Student: The target is a winged helix-turn-helix domain-containing protein from Planctomycetota, with this sequence: MATATLENELDTIGYTAGMIWHFLGDNGPTTMTQLVKAIDAPRDKVMQGVGWLAREGKICYEEGSRSKTIRLV

The starting design is an antibody Fv: VH: QVQLQQSGPELVRPGASVKMSCKASGYDITRGRMHWVKQRPGQALEWIGMIRPEDGYTTLNQKFRGKATLNVDKSSNTAYMQLSSLTSEDSAVYYCARFLQYAAYWGQGTTLTVSS VL: DIQMTQSPASLSASVGETVTITCRASENVYLFLTWYQQKQGKSPQLLVYNANKLAEGVPSRFSGSGSGTQFSLKINSLQPEDFGGYFCQHNFLSSWTFGGGTKLEVK

Backbone model:
């Protein structure tokens, strides 16, 4: 967490979604496993953040040769 | 190292269009978004919009819809912005920029002067 | 689009003083707020990212704070090189608008 305080669970999910959005913008298509390792948040929060972005229409999934990747729309 | 090199100054008449360029070096332009920013002399920065170079998807500030058109040539690693129907209000320095979460890379700016 | 309101628009201060500049967002931008410094005739330079993290090479007299919709940039013990322009920008998702800017001038 940054030194500024996130006041509640919903703010934490929104902040996590923002971190994922930036990571995908910076690094391109990324697997869920890679996101969980890269984002400074618990796995559950990373998954909730991905769900947030999916509901907002900000990401899509692409089939890779080994696994699905997530990328920004 | 990342560098953004913008085209030179433009002097144009009202009503014309202008196209300016932003050539990226030190990274593949298709990795991330390219942003464009306007700044009139002595005034605030205005975000014009951004383009995803991979597929050309753009997001524009509502103020600049119909004014600015963003494009990319992937083969030359270059982003372009066209401004149409120029007026004196369009006289400004225009920047391209690559914004990351922890860093920002700005072009040197292109000065546009719209003069009758 | 999320609107950014920055204040004050201009500010006069002396070397050694401490100043604070504020930005308000019209919607929750969490911690996705960036501060830039801009010297006359130059491209902006990154000062603070993620509301409170100093960019590389930025002196510790600069500090950012805030979250959600209200943010501040504080400059302790102003130095001569600190006079110039300051801008906030949110970068939460798809719009990346700037505040109106603050001109920090020597008194």
């Amino acid at each position: 967490m940054a030194t500024a305080t996130l006041e509640n669970e919903l703010d934490t999910i929104g902040y996590t979604a923002g971190m994922i959005w930036h990571f995908l913008g910076d690094n391109g298509p990324t697997t869920m496993t890679q996101l969980v390792k890269a984002i400074d948040a618990p796995r559950d929060k990373v998954m909730q953040g991905v769900g947030w972005l999916a509901r907002e229409g900000k990401i899509c999934y692409e089939e890779g040769s080994r696994s699905k990747t997530i990328r920004l729309v | 190292q990342v560098q953004l090199q913008q085209s030179g100054p433009e002097l144009v008449r009202p009503g014309a269009s202008v196209k300016m360029s932003c050539k990226a070096s030190g990274y593949d332009i298709t990795r991330g978004r390219m942003h464009w920013v306007k700044q009139r002399p002595g005034q605030a920065l205005e975000w014009i919009g951004m383009i995803r170079p991979e597929d050309g998807y753009t997001t524009l500030n509502q103020k600049f819809r119909g004014k600015a058109t963003l494009n990319v040539d992937k083969s030359s690693n270059t982003a372009y912005m066209q401004l149409s129907s120029l007026t004196s209000e369009d006289s400004a320095v225009y920047y391209c920029a690559r914004f990351l979460q922890y860093a920002a890379y700005w072009g040197q700016g292109t000065t546009l002067t719209v003069s009758s | 689009d999320i609107q950014m309101t920055q204040s004050p628009a201009s500010l006069s201060a002396s070397v050694g003083e401490t100043v604070t500049i504020t930005c308000r967002a019209s919607e929750n931008v969490y911690l996705f707020l960036t501060w830039y410094q801009q010297k006359q005739g130059k491209s902006p330079q990154l000062l603070v990212y993620n509301a409170n993290k100093l960019a590389e090479g930025v002196p510790s007299r600069f500090s950012g704070s805030g979250s959600g919709t209200q943010f501040s940039l504080k400059i302790n013990s102003l130095q001569p090189e600190d006079f110039g322009g300051y801008f906030c920008q949110h970068n939460f998702l798809s719009s990346w608008t700037f505040g109106g800017g603050t001109k920090l001038e020597v008194k």

How does it sit on the target?

Tutor: Both the structures and the binding outcomes are computed, with no experiment behind them. Numbering runs sequentially along each chain, without an antibody scheme.

The light chain lies along a helical face of the target. In CDR-L1, Asn28 hydrogen bonds to target Asp11, while Tyr30, Leu31 and Phe32 gather around target Tyr15. In CDR-L3, Phe92 covers target Gly18, and Leu93 and Trp96 rest against target Trp21. Target His22 meets light Phe32, Asn91 and Trp96, along with heavy Gln101. Heavy Arg33 and Arg52 hydrogen bond to the backbone at the target's C-terminal end.

Student: Does the heavy Arg52Lys variant bind more tightly than the starting design?

Tutor: No, predicted binding is essentially unchanged, so arginine stays. In CDR-H2, it hydrogen bonds to the backbone of target Leu72 and Val73 and leans on Val73. Lysine keeps only the Leu72 bond, and both put a positive charge near target Arg71. The Val73 contacts seem dispensable in this exchange.

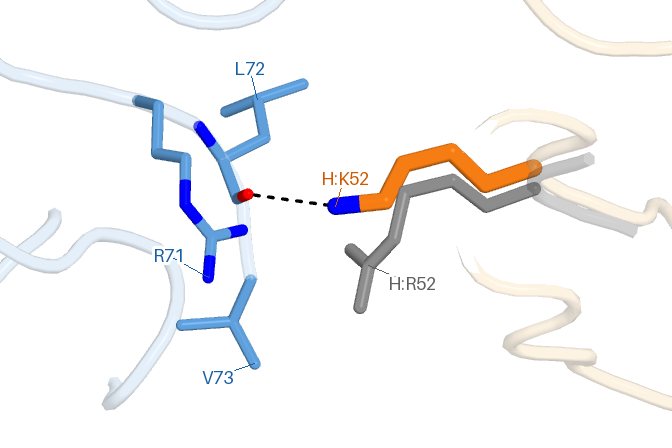
Heavy Arg52Lys beside target Arg71, Leu72 and Val73, with the old side chain gray, the new one orange and target residues blue. Here and below, any dashes link polar atoms that lie close in one sampled model; the discussion ignores those that don't recur across predictions.

Student: Is light Phe92Leu expected to increase affinity?

Tutor: No, a large decrease is expected. The phenylalanine lies over target Gly18, and with leucine the binder has no reliable placement. Glycine leaves the helix backbone exposed, and a broad, flat ring probably covers that patch better than a branched side chain.

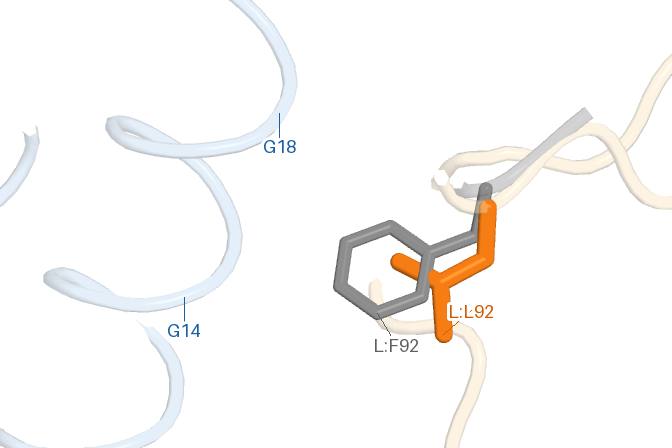
Light Phe92Leu with target Gly14 and Gly18.

Student: Should heavy Glu54Arg be avoided?

Tutor: No, it boosts predicted binding and enters the working design. The glutamate in CDR-H2 has no steady partner. Arginine just brushes target Gly28 and Pro29 in a loop and Arg71 in a strand, while heavy Arg52 stops leaning on target Val73. These faint contacts do not explain the gain.

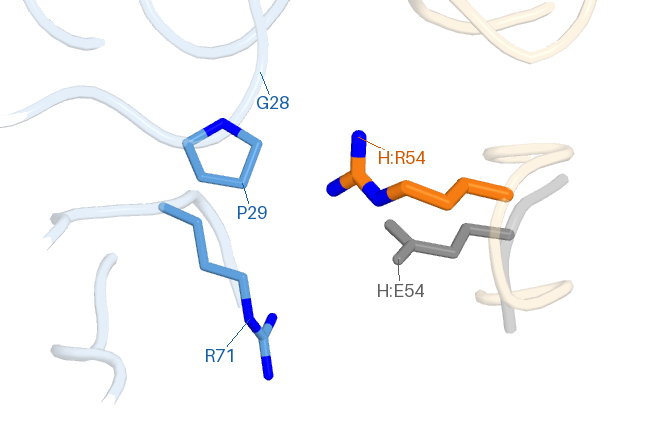
Heavy Glu54Arg with target Gly28, Pro29 and Arg71.

Student: With heavy Arg54 in place, does light Phe92Leu tighten binding?

Tutor: No, modelled binding is far weaker. Here the ring touches target Trp52 as well as Gly18, and leucine again leaves the pose uncertain. The heavy chain replacement apparently does nothing to ease the need for this ring.

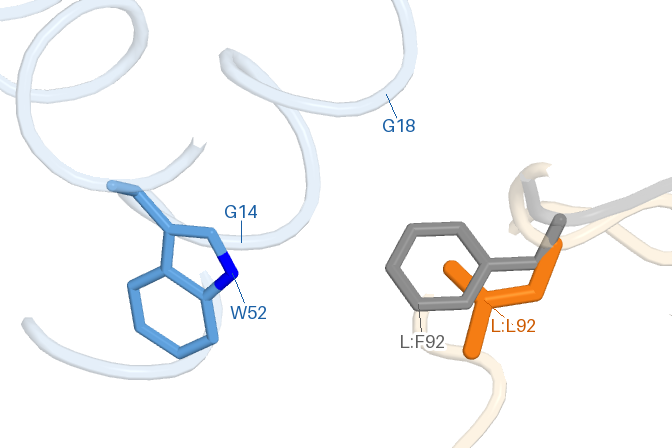
Light Phe92Leu with target Gly14, Gly18 and Trp52.

Student: Is light Phe32Ile expected to raise affinity?

Tutor: No, a steep fall is expected. Light Phe32 spans target Tyr15, Gly18, Met19 and His22, about two turns of helix. With isoleucine, no dependable binding arrangement emerges. Since both residues are hydrophobic, the ring's reach and shape are probably what matter.

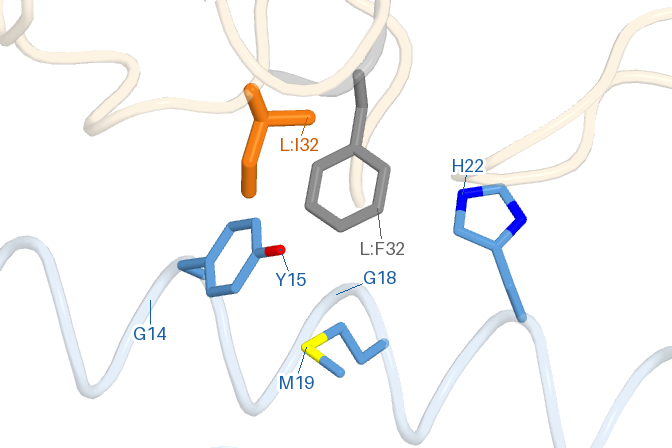
Light Phe32Ile with target Tyr15, Gly18, Met19 and His22.

Student: Should heavy Arg52Tyr be avoided?

Tutor: Yes, predicted binding drops. Arginine hydrogen bonds to the backbone of target Val73, whereas tyrosine only grazes Leu72. The like charge beside target Arg71 disappears, and heavy Asp55 gains a salt bridge to that residue, but this does not compensate. Arginine and lysine both bond to the target backbone, which suggests that a long, flexible donor suits this position.

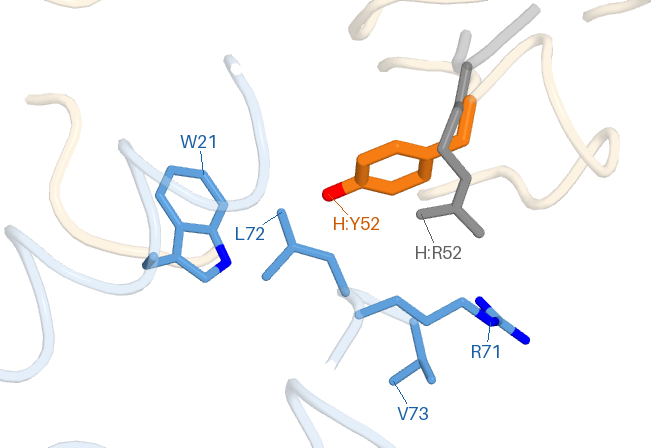
Heavy Arg52Tyr with target Trp21, Arg71, Leu72 and Val73.

Student: Does the light Leu31Ile variant bind more tightly than the working design?

Tutor: No, it is predicted to bind much more weakly. Both isomers rest against target Tyr15. Elsewhere, heavy Leu100 gains contact with target Asp26, and heavy Arg33 loses its contact with target Trp21. Branching nearer the backbone might disturb CDR-L1, but the contacts do not account for so large a loss.

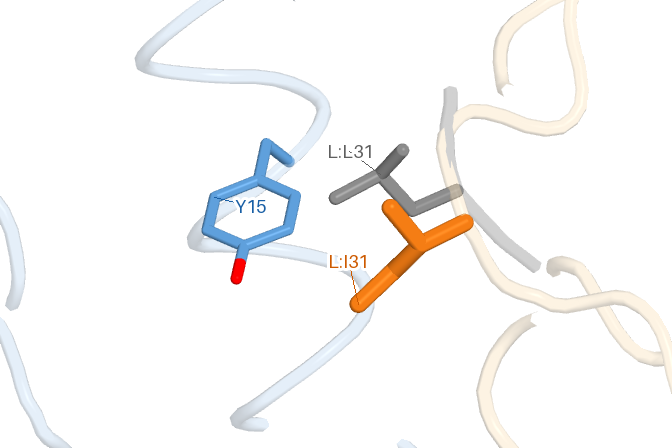
Light Leu31Ile with target Tyr15.

Student: Is light Tyr30Gly expected to increase affinity?

Tutor: No, a large decrease is expected. Tyrosine lies across target Asp11, Gly14 and Tyr15, and without it the binder cannot be placed with confidence. Glycine removes the ring's packing surface and makes the loop more flexible, and either could contribute.

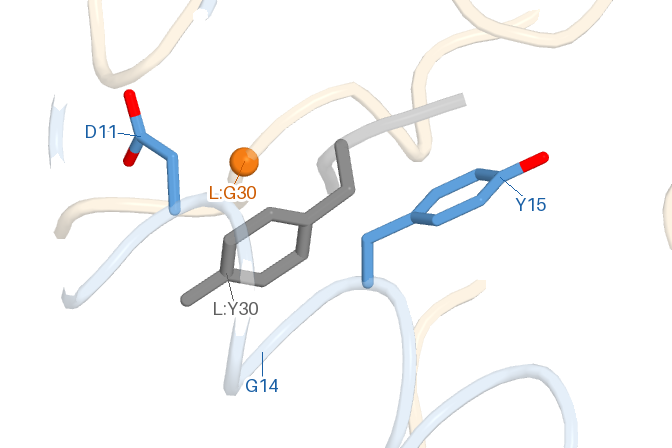
Light Tyr30Gly with target Asp11, Gly14 and Tyr15.

Student: Should light Ser94Asp be avoided?

Tutor: No, it improves computed binding and joins heavy Arg54 in the working design. Serine, in CDR-L3, only skims target Trp21 and Lys58. Aspartate forms a salt bridge with that lysine, which sits in a loop. Turning a marginal contact into a charge pair is the likely source of the gain.

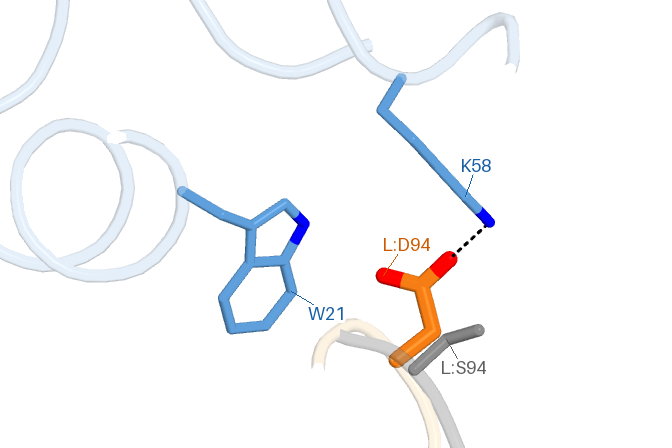
Light Ser94Asp with target Trp21 and Lys58.

Student: Is heavy Arg33His expected to raise affinity?

Tutor: Yes, an increase is expected, and the replacement is carried forward. By this step, the CDR-H1 arginine lies against target Trp21 and Gly25 and forms a salt bridge with Asp26. Histidine keeps only the Trp21 contact. However, heavy Gly32 gains a backbone-to-backbone hydrogen bond with target Gly25, and light Asp94 settles against target Trp21. The compact ring may let its neighbours fit more closely, outweighing the lost bridge.

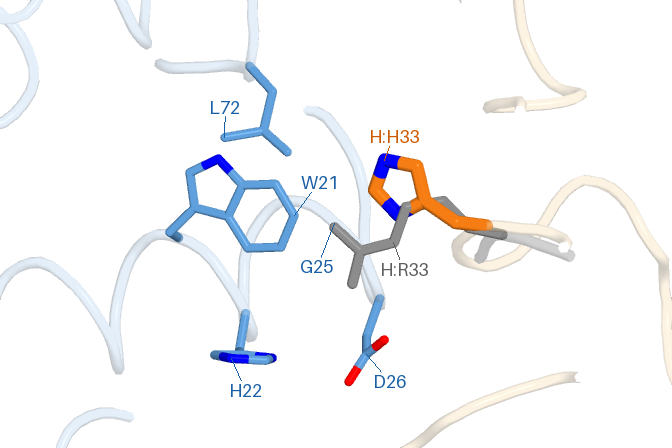
Heavy Arg33His with target Trp21, Gly25 and Asp26.

Student: Should heavy Gly32Tyr be avoided?

Tutor: Yes, predicted binding drops sharply. Tyrosine trades the backbone bond with target Gly25 for contact with Asp26, and heavy His33 comes off target Trp21. Heavy Arg52 gains a bond to the backbone of target Leu72, and heavy Tyr57 meets target Val73, without making up the loss. Glycine's small size probably lets the loop approach the end of the helix.

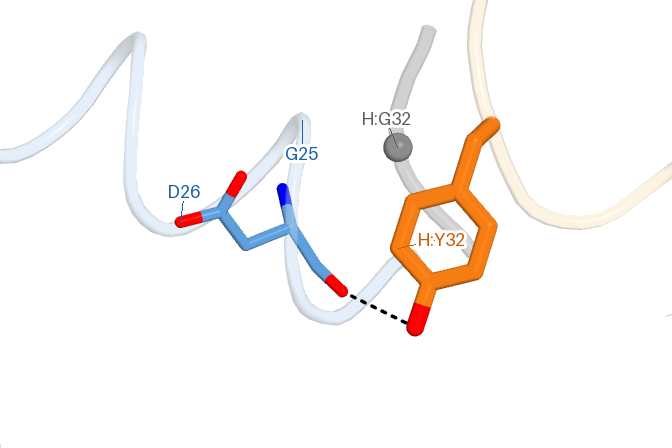
Heavy Gly32Tyr with target Gly25 and Asp26.

Student: Does the light Leu93Asp variant bind more tightly?

Tutor: No, modelled binding is far weaker. Leucine nestles against target Trp21 and Lys58, while aspartate yields no trustworthy pose. Although aspartate pairs with that lysine from light position 94, position 93 seems to need a nonpolar surface. Shielding a carboxylate from water beside the tryptophan would be costly.

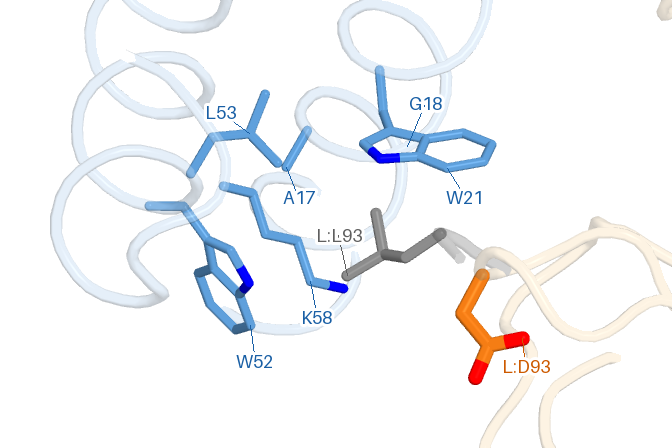
Light Leu93Asp with target Trp21, Trp52, Leu53 and Lys58.

Student: Is light Phe32Asp expected to increase affinity?

Tutor: No, a large decrease is expected. Where the ring covers target Tyr15, Gly18, Met19 and His22, aspartate scarcely reaches Gly18 and His22. Light Leu93 picks up target Leu53, but light Phe92 loses target Gly18 and light Trp96 loses target Trp21. As with isoleucine, the missing ring is the likely cause, and it may also support its neighbours' packing.

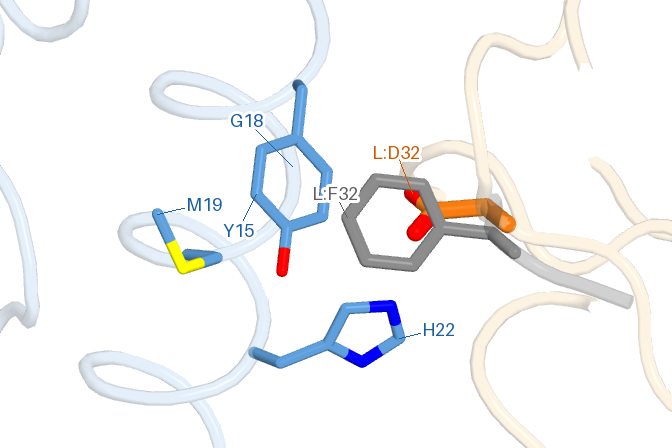
Light Phe32Asp with target Tyr15, Gly18, Met19 and His22.

Student: Should heavy Arg31His be avoided?

Tutor: Not necessarily; it is predicted to be neutral, and the working design keeps arginine. That CDR-H1 residue hydrogen bonds to the backbone of target Asp26, which histidine only brushes. The bond appears to add little, perhaps because water can take its place.

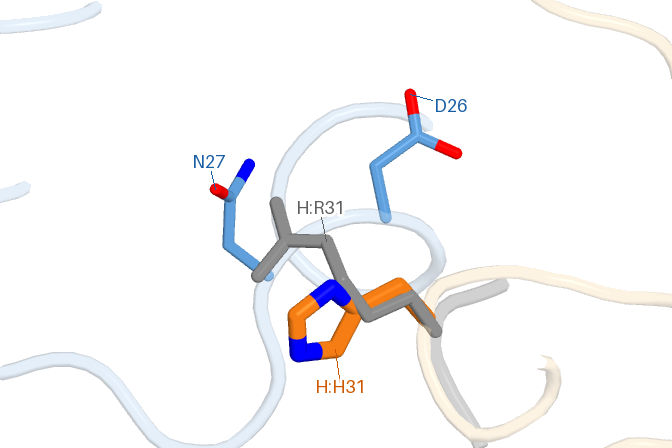
Heavy Arg31His with target Asp26 and Asn27.

Student: Does heavy Thr30Lys give tighter binding?

Tutor: No, computed binding is essentially unchanged, so threonine stays. Neither residue makes lasting contact with the target from this part of CDR-H1, so the added charge has no steady partner there. Heavy His33 gains contact with target Gly25, with no evident benefit.

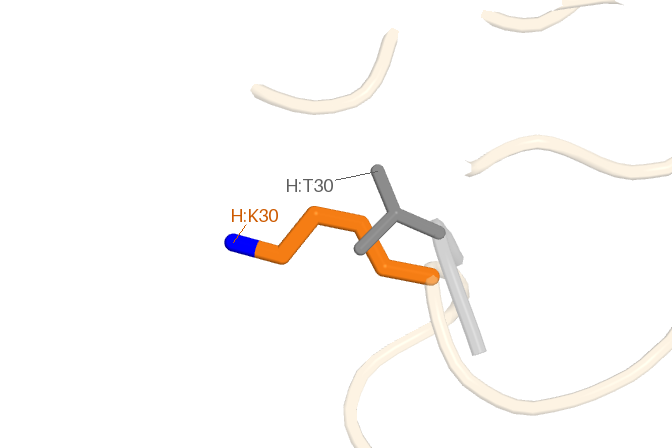
Heavy Thr30Lys, with no target residue near enough to draw.

Student: Is light Phe92Asn expected to raise affinity?

Tutor: No, a decrease is expected. The ring's contact with target Gly18 gives way to a hydrogen bond from the asparagine's backbone to target Lys58, and the binder shifts. Target Asp26 gains packing and a salt bridge with heavy Arg31, plus a bond from the backbone of heavy Gly32. Meanwhile, light Asn28 loses its bond to target Asp11, and light Tyr30 leaves target Asp11 and Gly14. Together with the leucine results, this suggests that the ring holds the light chain in register along the helix.

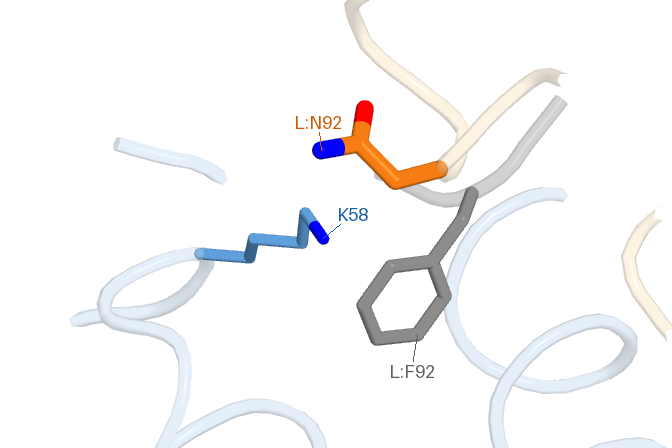
Light Phe92Asn with target Lys58, the old binder laid onto the new pose.

Student: Should light Leu93Gly be avoided?

Tutor: Yes, predicted binding falls steeply. Glycine hardly reaches target Trp21 and Lys58, where leucine fits closely. The binder moves, heavy Met50 and light Asp94 lose their contacts with target Trp21, and light Phe92 leaves target Gly18. Both glycine and aspartate point to a need for nonpolar bulk here.

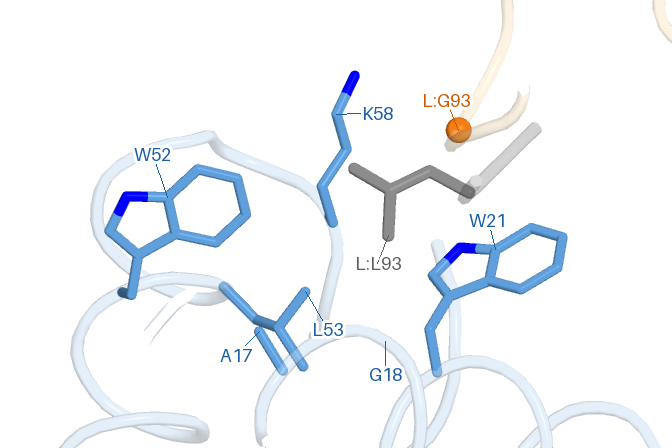
Light Leu93Gly with target Gly18, Trp21 and Lys58.

Student: Which design comes out best overall?

Tutor: The one carrying heavy Glu54Arg, light Ser94Asp and heavy Arg33His. It is predicted to bind far better than the start, with a confidently modelled interface. Its sequence is: VH: QVQLQQSGPELVRPGASVKMSCKASGYDITRGHMHWVKQRPGQALEWIGMIRPRDGYTTLNQKFRGKATLNVDKSSNTAYMQLSSLTSEDSAVYYCARFLQYAAYWGQGTTLTVSS VL: DIQMTQSPASLSASVGETVTITCRASENVYLFLTWYQQKQGKSPQLLVYNANKLAEGVPSRFSGSGSGTQFSLKINSLQPEDFGGYFCQHNFLDSWTFGGGTKLEVK

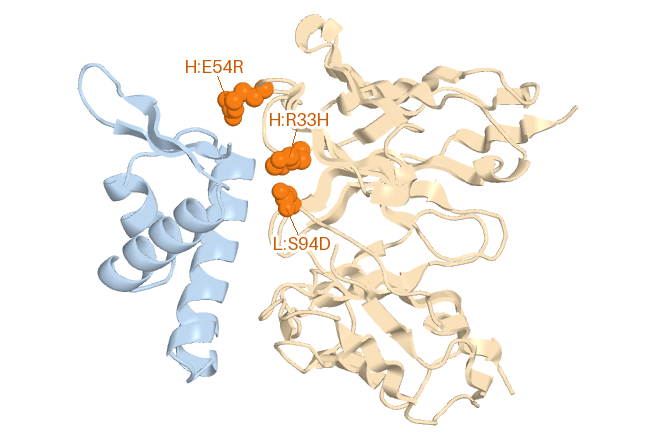
The final complex, with the target pale blue, the binder pale orange and side chains that differ from the start as orange spheres.

Student: What does this target want from a binder?

Tutor: The predictions favor aromatic rings along the helical face that carries target Gly14 and Gly18, supplied by light Tyr30, Phe32 and Phe92. They also favor leucine at light 31, against target Tyr15, and at light 93, against target Trp21 and Lys58.

Around that core, they favor aspartate at light 94 to pair with target Lys58, a compact histidine at heavy 33 against target Trp21, and glycine at heavy 32 beside target Gly25. Heavy 52 suits arginine or lysine, which can bond to the target's C-terminal backbone. Arginine helps at heavy 54 for unclear reasons, while heavy 30 and 31 tolerate the replacements tried.

They argue against removing the rings, putting charge or glycine into the nonpolar core, and adding bulk at heavy 32. Even swapping one hydrophobic shape for another in that core is predicted to be costly.